Side-chain choices in a minibinder for a TITAN-like protein

The target is a TITAN-like protein from Lamiales, possibly a single domain of it: MADQFQKKRPNPNNNKNAKKKNSEQHEFEFCQVCKLNHNKGRRHIYFPSHKNSLSSLLMRFQSKLSDVKFFVKTPIILRPEHADRSCLWCIFCDCDILELDSTFACGNAIRHLASEEHWKRVKGFMWKHGGEKDRVDSFRISEADFAKVNFELRS

The starting design is a 63-residue minibinder with four helices: SLVEFLMREYGLSPREAAEAVVEIRAQGWDREDREAYRRARRRGERGLTPEEQEEEEERERRR

Backbone model:
């Protein structure tokens, strides 16, 4: 396997000769919640700093979701001058949901948040980061609510 | 929620509040979170240690 050379190479006491040591068996990996690299493997999700970051991230997403859910109840025609600026970032899917071709405010966001793909991503995210599994539905839009939006759009 | 806040504090109708939310939250609603996350992810992909990430964040804050 090709190695890398950087000016700042790893300390020789890491990884190279410590194949049997617990603390040195884990490669550095990026944590989406903490936004940092760590080498603690699964243990990382039990750190207080991780738990606090997760709580904050989920709370901010719930705030966004609450506003989007208002548009489920109250359809608003999206004015053209707002369409190219309207974007929802879904951290669970790591995607930007744009409204460039939407008739209604948050139309594409609602569709995404109700989708099976988003639901699966929320489930995987909660499992990976130690979130509560019974809260998965708190980060999505139900199929019943989505059906309500579609029905109103046809009326 | 921001919609309920606007209705309560500014006396807006539900439709007025929703339109204001569109204007207030477009691009900027989660832009800072999104950009901060993506900068951190790019640093992580470069294999930076936590210390190196802190140093880079300090430099970027000065721009």
């Amino acid at each position: 396997m090709a190695d890398q050379f950087q000016k700042k190479r790893p300390n020789p006491n890491n990884n190279k000769n410590a194949k049997k040591k617990n603390s040195e068996q884990h490669e550095f990996e990026f944590c989406q919640v903490c936004k940092l690299n760590h080498n603690k493997g699964r243990r990382h999700i039990y750190f207080p700093s991780h738990k606090n970051s997760l709580s904050s991230l989920l709370m901010r997403f719930q705030s966004k979701l609450s506003d989007v859910k208002f548009f489920v109840k109250t359809p608003i025609i999206l004015r053209p001058e707002h369409a190219d600026r309207s974007c929802l970032w879904c951290i669970f899917c790591d995607c930007d949901i744009l409204e460039l071709d939407s008739t209604f405010a948050c139309g594409n966001a609602i569709r995404h948040l109700a989708s099976e793909e988003h639901w699966k991503r929320v489930k995987g995210f909660m499992w990976k980061h130690g979130g509560e599994k019974d809260r998965v539905d708190s980060f999505r839009i139900s199929e019943a609510d989505f059906a309500k939006v579609n029905f109103e759009l046809r009326s | 929620s921001l919609v309920e806040f606007l209705m309560r504090e500014y006396g807006l109708s539900p439709r007025e509040a929703a339109e204001a939310v569109v204007e207030i939250r477009a691009q900027g609603w989660d832009r800072e979170d999104r950009e901060a996350y993506r900068r951190a992810r790019r640093r992580g992909e470069r294999g930076l240690t936590p210390e190196e990430q802190e140093e880079e964040e300090e430099r970027e804050r000065r721009r």

The site on the target has three regions. The binder's first two helices lie against target Asp67, Phe70, Phe71, Ile76 and His82. Its third helix runs across target Leu88, Trp89 and Phe30, flanked by the charges of Arg60, Lys64, Asp94 and Asp96. The following loop and fourth helix meet target Phe28, Leu36 and Asn37.

All structures and binding effects described here are computed predictions, and none has been measured. Each variant is made from the best design so far, the incumbent, and is compared with it.

We begin with M7L/E54L. Binder Met7 only grazes target Phe70, and binder Glu54 has no stable partner. The variant outperforms the starting design in silico and becomes the incumbent. Leu7 is as marginal as the methionine, but Leu54 now rests against target Leu36. Pairing two leucines may bury additional nonpolar surface, although neither mutation is tested alone.

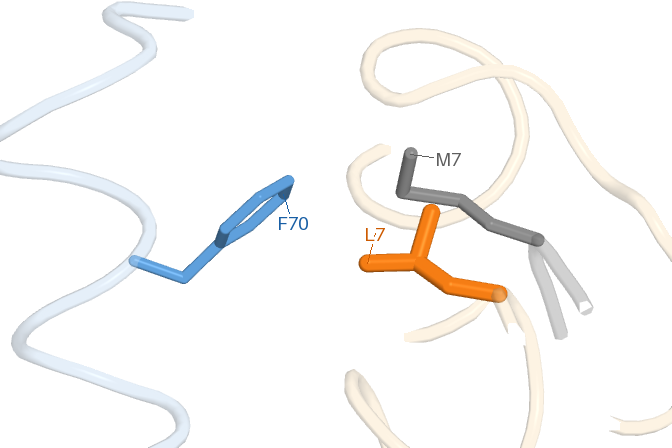
M7L near target Phe70, with the old side chain in gray, the new one in orange and target residues in blue. Throughout, dashed lines are the polar contacts of just the one model drawn; the text counts only contacts that most of the models share.

Q53S shortens a binder glutamine that lies against target Leu36 and Asn37 and hydrogen-bonds to the Asn37 backbone. Predicted binding is essentially unchanged, so the incumbent stays. Serine loses that bond and only brushes Leu36, which suggests that the glutamine's contacts contribute little.

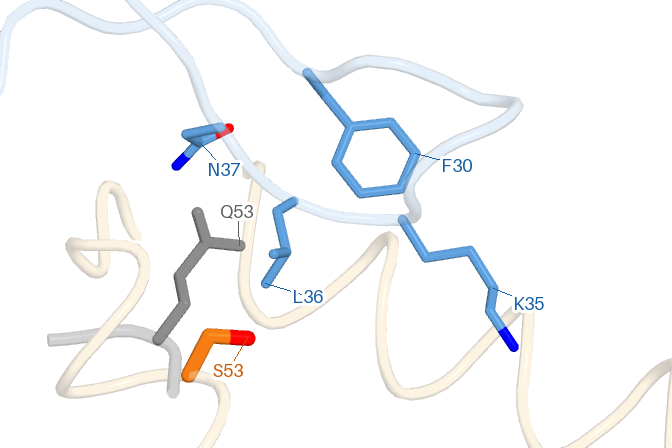
Q53S beside target Phe30, Lys35, Leu36 and Asn37.

In R25M/A36E, binder Arg25 starts in faint contact with target Lys64, Arg85 and Leu88, while binder Ala36 makes no lasting contact. Computed binding goes up, and both mutations are carried forward. Met25 settles against target Phe71 and Cys106, and Glu36 just reaches target Lys35. A flexible, nonpolar side chain plausibly suits this spot better than a positive charge near other positive charges, though the glutamate may also help.

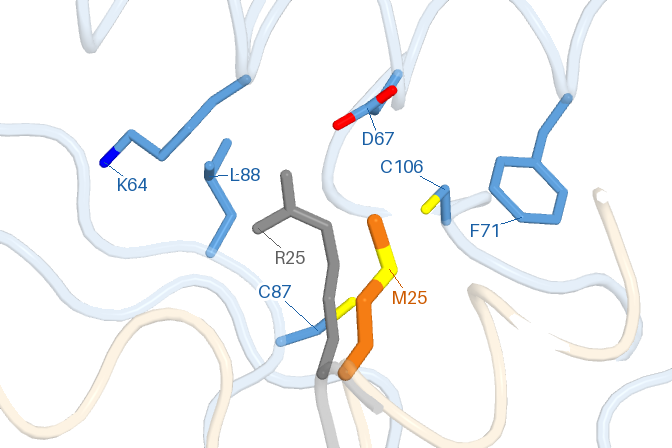
R25M among target Lys64, Asp67, Phe71, Cys87, Leu88 and Cys106.

R38A/R41K alters two arginines in the binder's third helix. Arg38 forms salt bridges with target Asp94 and Asp96, while Arg41 pairs with Asp94 and leans on target Phe30. The change is predicted to be tolerated, without displacing the incumbent. Lys41 preserves both interactions, but Ala38 makes none. The lost bridges may be worth little because water competes well for exposed charges.

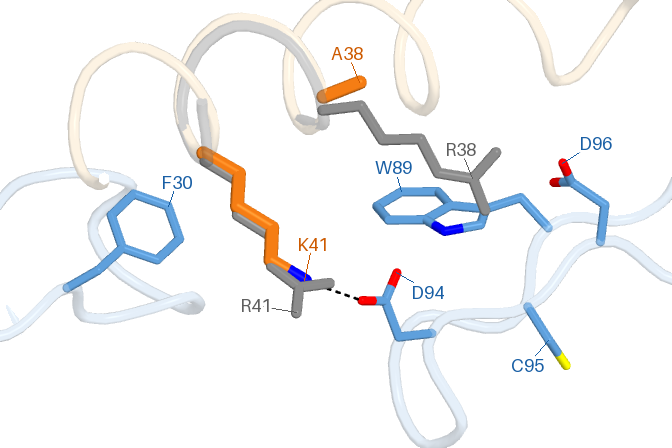
R38A/R41K with target Phe30, Trp89, Asp94 and Asp96.

V3A trims a binder valine that touches target Asp67 and Phe70 and hydrogen-bonds to Asp67 through its backbone. The variant performs about as well in silico and is not adopted. Alanine keeps the backbone bond and the Phe70 contact, while binder Leu7 and Ala17 also engage that ring, perhaps compensating for the smaller side chain.

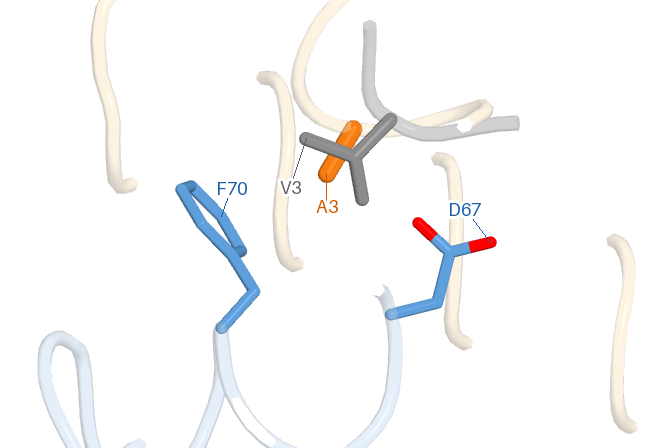
V3A next to target Asp67 and Phe70.

V21R/G28A replaces binder Val21, which sits against target Phe71, and Gly28, a binder loop residue without a steady partner. This is a poorer predicted binder, and it is dropped. Arg21 gains a salt bridge with target Asp67 but leaves Phe71, as does binder Met25. The ion pair probably fails to repay the lost hydrophobic contact. Ala28 remains off the target, though it could strain the loop.

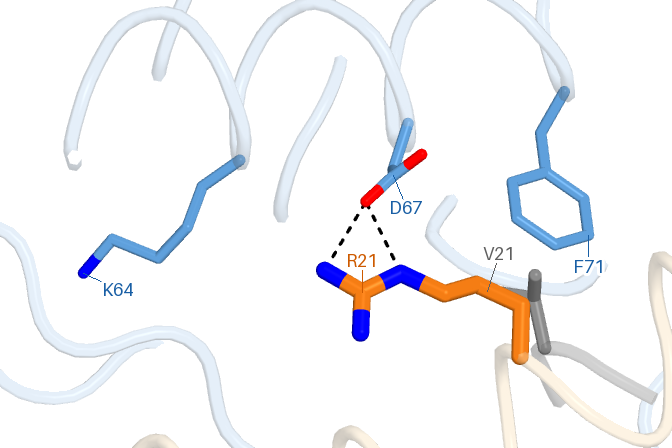
V21R with target Lys64, Asp67 and Phe71.

Consider V22L/D33N. Binder Val22 contacts target Phe71 and His82, and binder Asp33 lies against target Trp89 while forming a salt bridge with target Arg60. Computed binding goes down, so neither mutation is kept. Leu22 adds target Ala105 to its contacts, but binder Met25 loses Phe71, and neutral Asn33 hardly reaches either former partner. Crowding near Phe71 and the missing charge pair are both possible causes.

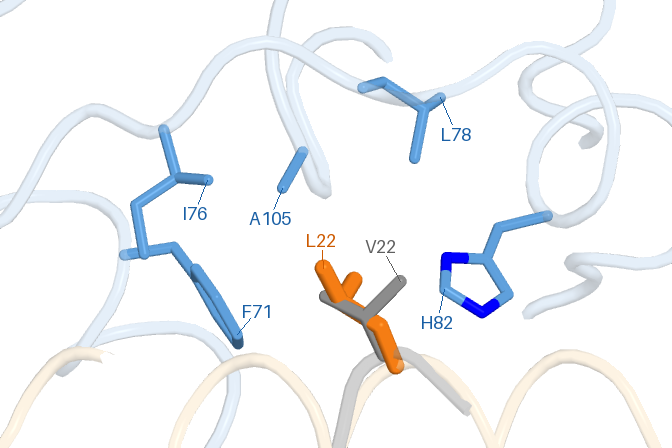
V22L among target Phe71, Ile76, Leu78, His82 and Ala105.

G44A adds a methyl group to a binder glycine whose backbone hydrogen-bonds to target Asn37. The prediction shows no real difference, and glycine stays. Ala44 retains the bond and touches target Phe30, but binder Ala40 loses that ring and other nearby contacts slip. The gains and losses seem to cancel.

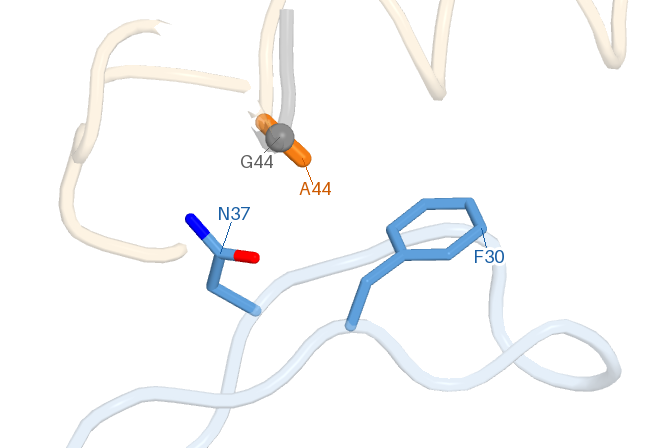
G44A beside target Phe30 and Asn37.

E23T/R34I changes binder Glu23, which rests on target His82, and binder Arg34, which contacts target Trp89 and pairs with target Asp96. The variant underperforms in silico and is set aside. Ile34 still meets Trp89 but cannot form a salt bridge, and Thr23 scarcely reaches His82. The bridges from binder Asp33 to target Arg60 and binder Arg38 to target Asp94 also vanish, as does the contact of binder Met25 with target Phe71. The cost may therefore be spread across the interface.

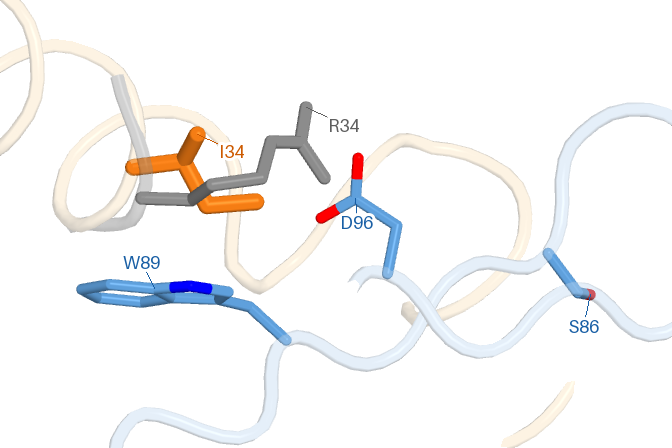
R34I with target Ser86, Trp89 and Asp96.

In W29N/G47H, the binder's Trp29 initially spans target Lys64, Asp67 and Leu88, whereas its Gly47 sits at the fringe of target Asn37. The pair is predicted to be damaging and is rejected. Asn29 holds no steady contact, and binder Met25 again comes away from target Phe71. His47 gains a hydrogen bond to the backbone of target Phe28. Losing the broad indole surface is the likelier cause, although replacing a loop glycine could also matter.

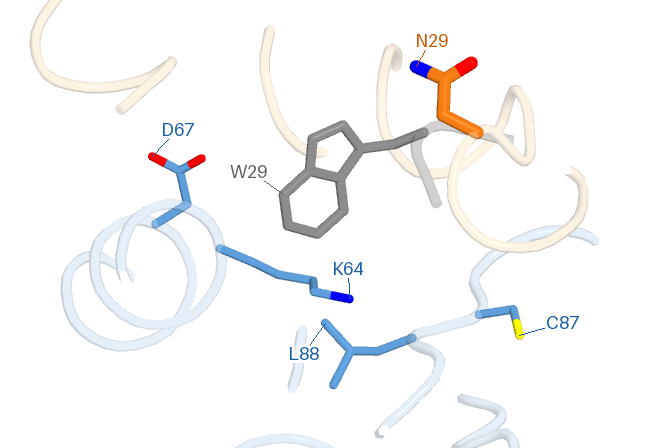
W29N near target Lys64, Asp67, Cys87 and Leu88.

E23D/M25L makes two conservative swaps, at binder Glu23 against target His82 and at binder Met25 against target Phe71 and Cys106. The result is a poorer predicted binder, leaving the incumbent in place. Asp23 gains a salt bridge with target Arg79 and a hydrogen bond to His82. Leu25, however, loses Phe71 and only skims target Arg85, Ser86, Cys87 and Cys106. Branched leucine may lack the reach of methionine.

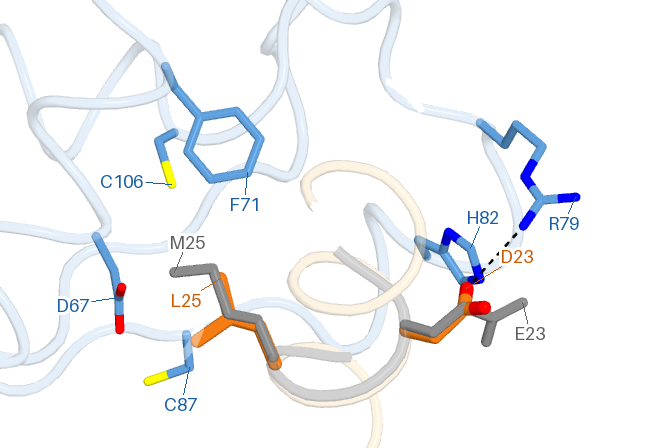
E23D/M25L with target Asp67, Phe71, Arg79, His82, Cys87 and Cys106.

M25A changes only that binder methionine, the partner of target Phe71 and Cys106. Computed binding goes down, and Met25 is retained. Alanine reaches neither residue and makes just glancing contact with target Arg85, Ser86 and Cys87. This single mutation shows that methionine matters to the prediction, probably because it is long enough to fill the nonpolar space.

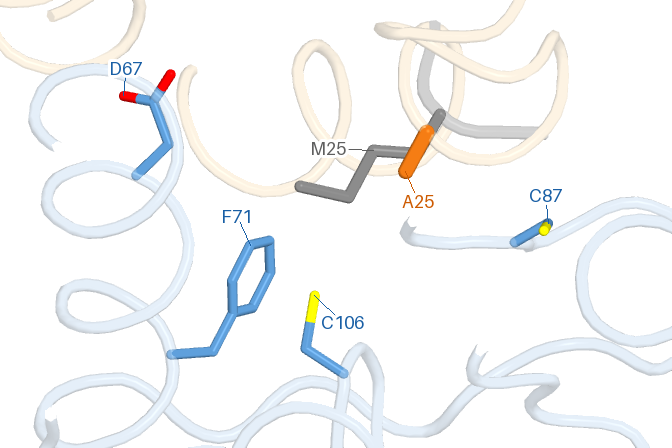
M25A with target Asp67, Phe71, Cys87 and Cys106.

V21L returns to the binder valine on target Phe71 and enlarges it by one carbon. The mutation is predicted to be advantageous, giving a new incumbent. Leu21 keeps Phe71 and extends to target Asp67, while binder Met25 gains Asp67 and binder Ala17 gains target Phe70. Arginine also reached Asp67 but gave up Phe71, so the likely benefit is extra bulk that stays nonpolar.

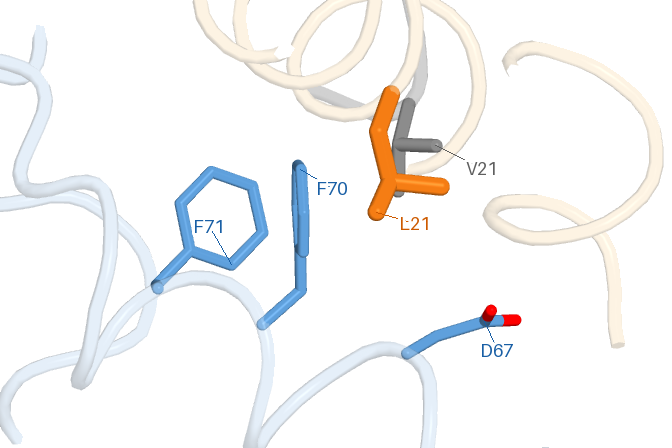
V21L against target Asp67, Phe70 and Phe71.

S1Q/A18H enlarges two small binder residues. Ser1 touches target Ser63, and Ala18 nestles among target Phe70, Phe71, Thr74 and Ile76. The variant underperforms by a wide margin in silico and is discarded. Gln1 makes a backbone hydrogen bond to Ser63. His18 keeps Phe71 and Ile76 and reaches target Ala105, but loses Phe70 and Thr74, and several neighboring contacts disappear. An imidazole is probably too large and polar for this recess, though its effect is not separated from that of Gln1.

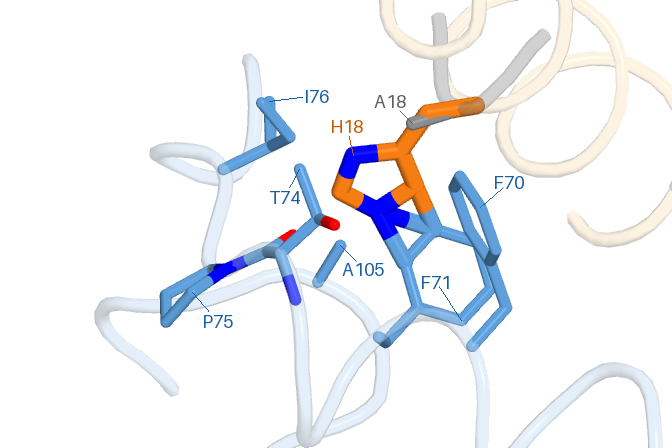
A18H among target Phe70, Phe71, Thr74, Ile76 and Ala105.

E4S/E60Y replaces glutamates in the binder's first and fourth helices, neither in steady contact with the target. The variant is a better predicted binder and takes over as incumbent. Ser4 and Tyr60 make no steady contacts either, and a couple of peripheral contacts are lost. The interface does not explain this gain; an effect on the binder's overall charge or fold is only a guess.

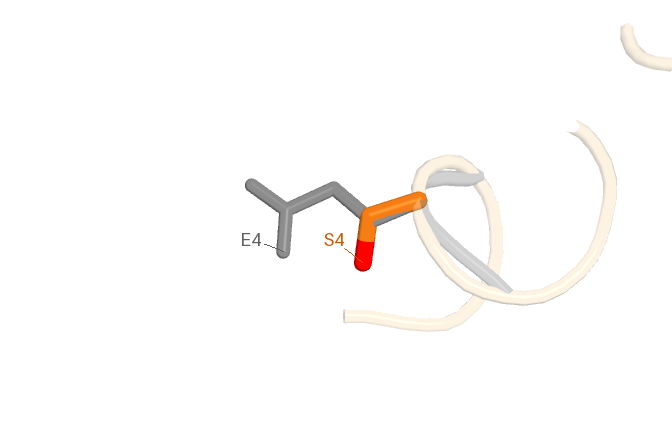
E4S, with no target residue close enough to be drawn.

A17G/Y37F removes a methyl group from binder Ala17, which touches target Phe70, and a hydroxyl from binder Tyr37, which lies among target Phe30, Gln32, Lys35 and Trp89. Computed binding goes down, and the incumbent stands. Gly17 nearly loses Phe70, while Phe37 exchanges Lys35 for target Ile91. Glycine may destabilize the helix, or the hydroxyl may suit its partly polar surroundings; this pair cannot distinguish the two.

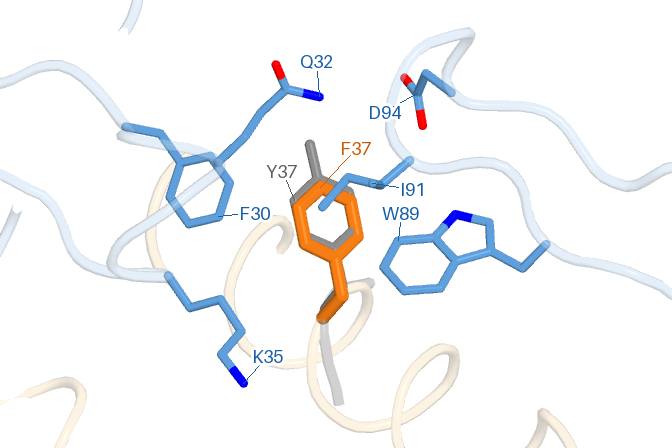
Y37F with target Phe30, Gln32, Lys35, Trp89, Ile91 and Asp94.

R15Y puts an aromatic ring in place of a binder arginine lying on target Ile76. It is predicted to be tolerated but brings no gain, so arginine remains. Tyr15 also lies on Ile76, suggesting that either side chain offers enough nonpolar surface.

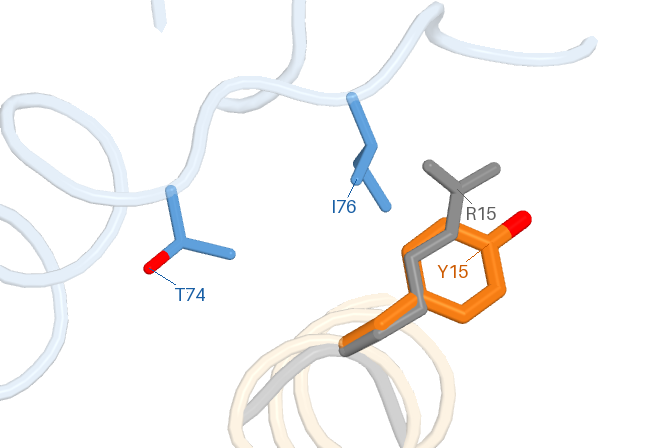
R15Y beside target Thr74 and Ile76.

V3Q revisits binder Val3, with its contacts to target Asp67 and Phe70 and its backbone bond to Asp67. Computed binding holds level, and the incumbent is unchanged. Gln3 preserves all these interactions and adds a hydrogen bond to target Ser66. Since alanine, valine and glutamine fare alike, the shared backbone bond may matter more than the side chain.

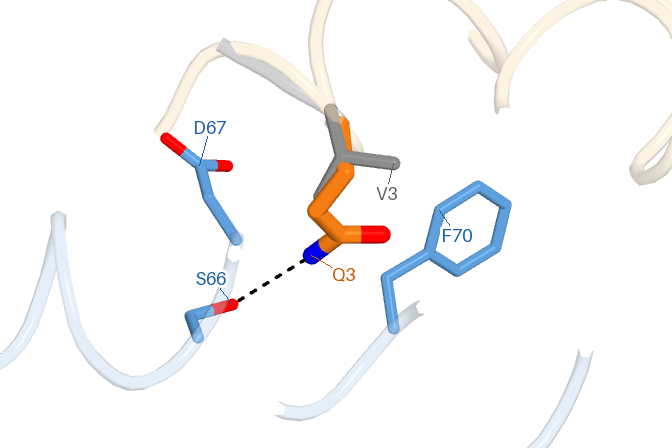
V3Q with target Ser66, Asp67 and Phe70.

M25N/Y37K changes binder Met25, now touching target Asp67, Phe71 and Cys106, and binder Tyr37, set against target Phe30, Gln32, Lys35 and Trp89. The combination is predicted to be severely damaging and is not kept. Asn25 makes only fleeting contacts around target Cys87 and Cys106. Lys37 keeps Trp89 and forms a salt bridge with target Asp94, but abandons the other three partners. Stripping nonpolar surface from two regions at once probably accounts for the large drop.

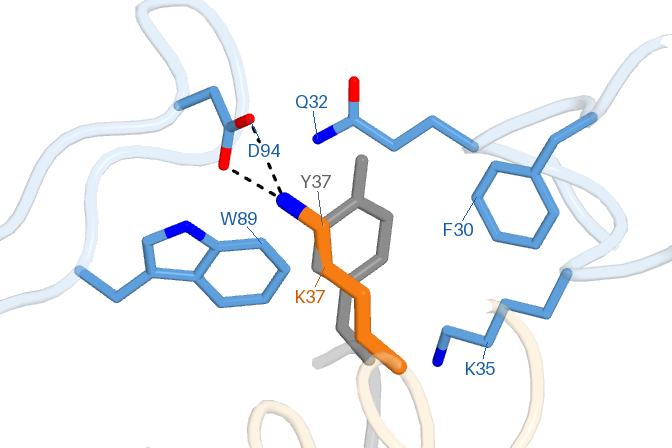
Y37K with target Phe30, Gln32, Lys35, Trp89 and Asp94.

The best design overall carries E4S/M7L/V21L/R25M/A36E/E54L/E60Y. It far outperforms the starting design in silico, and its interface is predicted with confidence: SLVSFLLREYGLSPREAAEALVEIMAQGWDREDREEYRRARRRGERGLTPEEQLEEEERYRRR

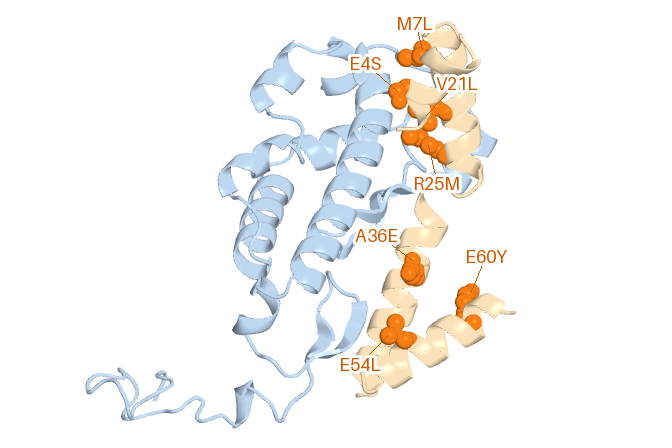
The final complex, with the target in pale blue, the binder in pale orange and side chains that differ from the start as orange spheres.

The predictions favor close nonpolar coverage of target Phe70 and Phe71. The clearest evidence, from single mutations, supports leucine at binder position 21 and methionine at 25, where it also reaches target Cys106. Paired mutations suggest keeping alanine at binder positions 17 and 18 and valine at 22. They also support binder Trp29 over target Lys64 and Leu88, Tyr37 against target Phe30 and Trp89, and Leu54 on target Leu36. Binder Glu23, Asp33 and Arg34 are best left alone, since variants changing them lose predicted binding, though always alongside another mutation.

Binder positions 3, 15, 38, 41, 44 and 53 accept the replacements tried. What the predictions disfavor is bulk in the recess at binder position 18, shorter side chains at 25, and the loss of aromatic surface at 29 or 37. On this target, a new salt bridge or hydrogen bond does not appear to make up for lost hydrophobic packing.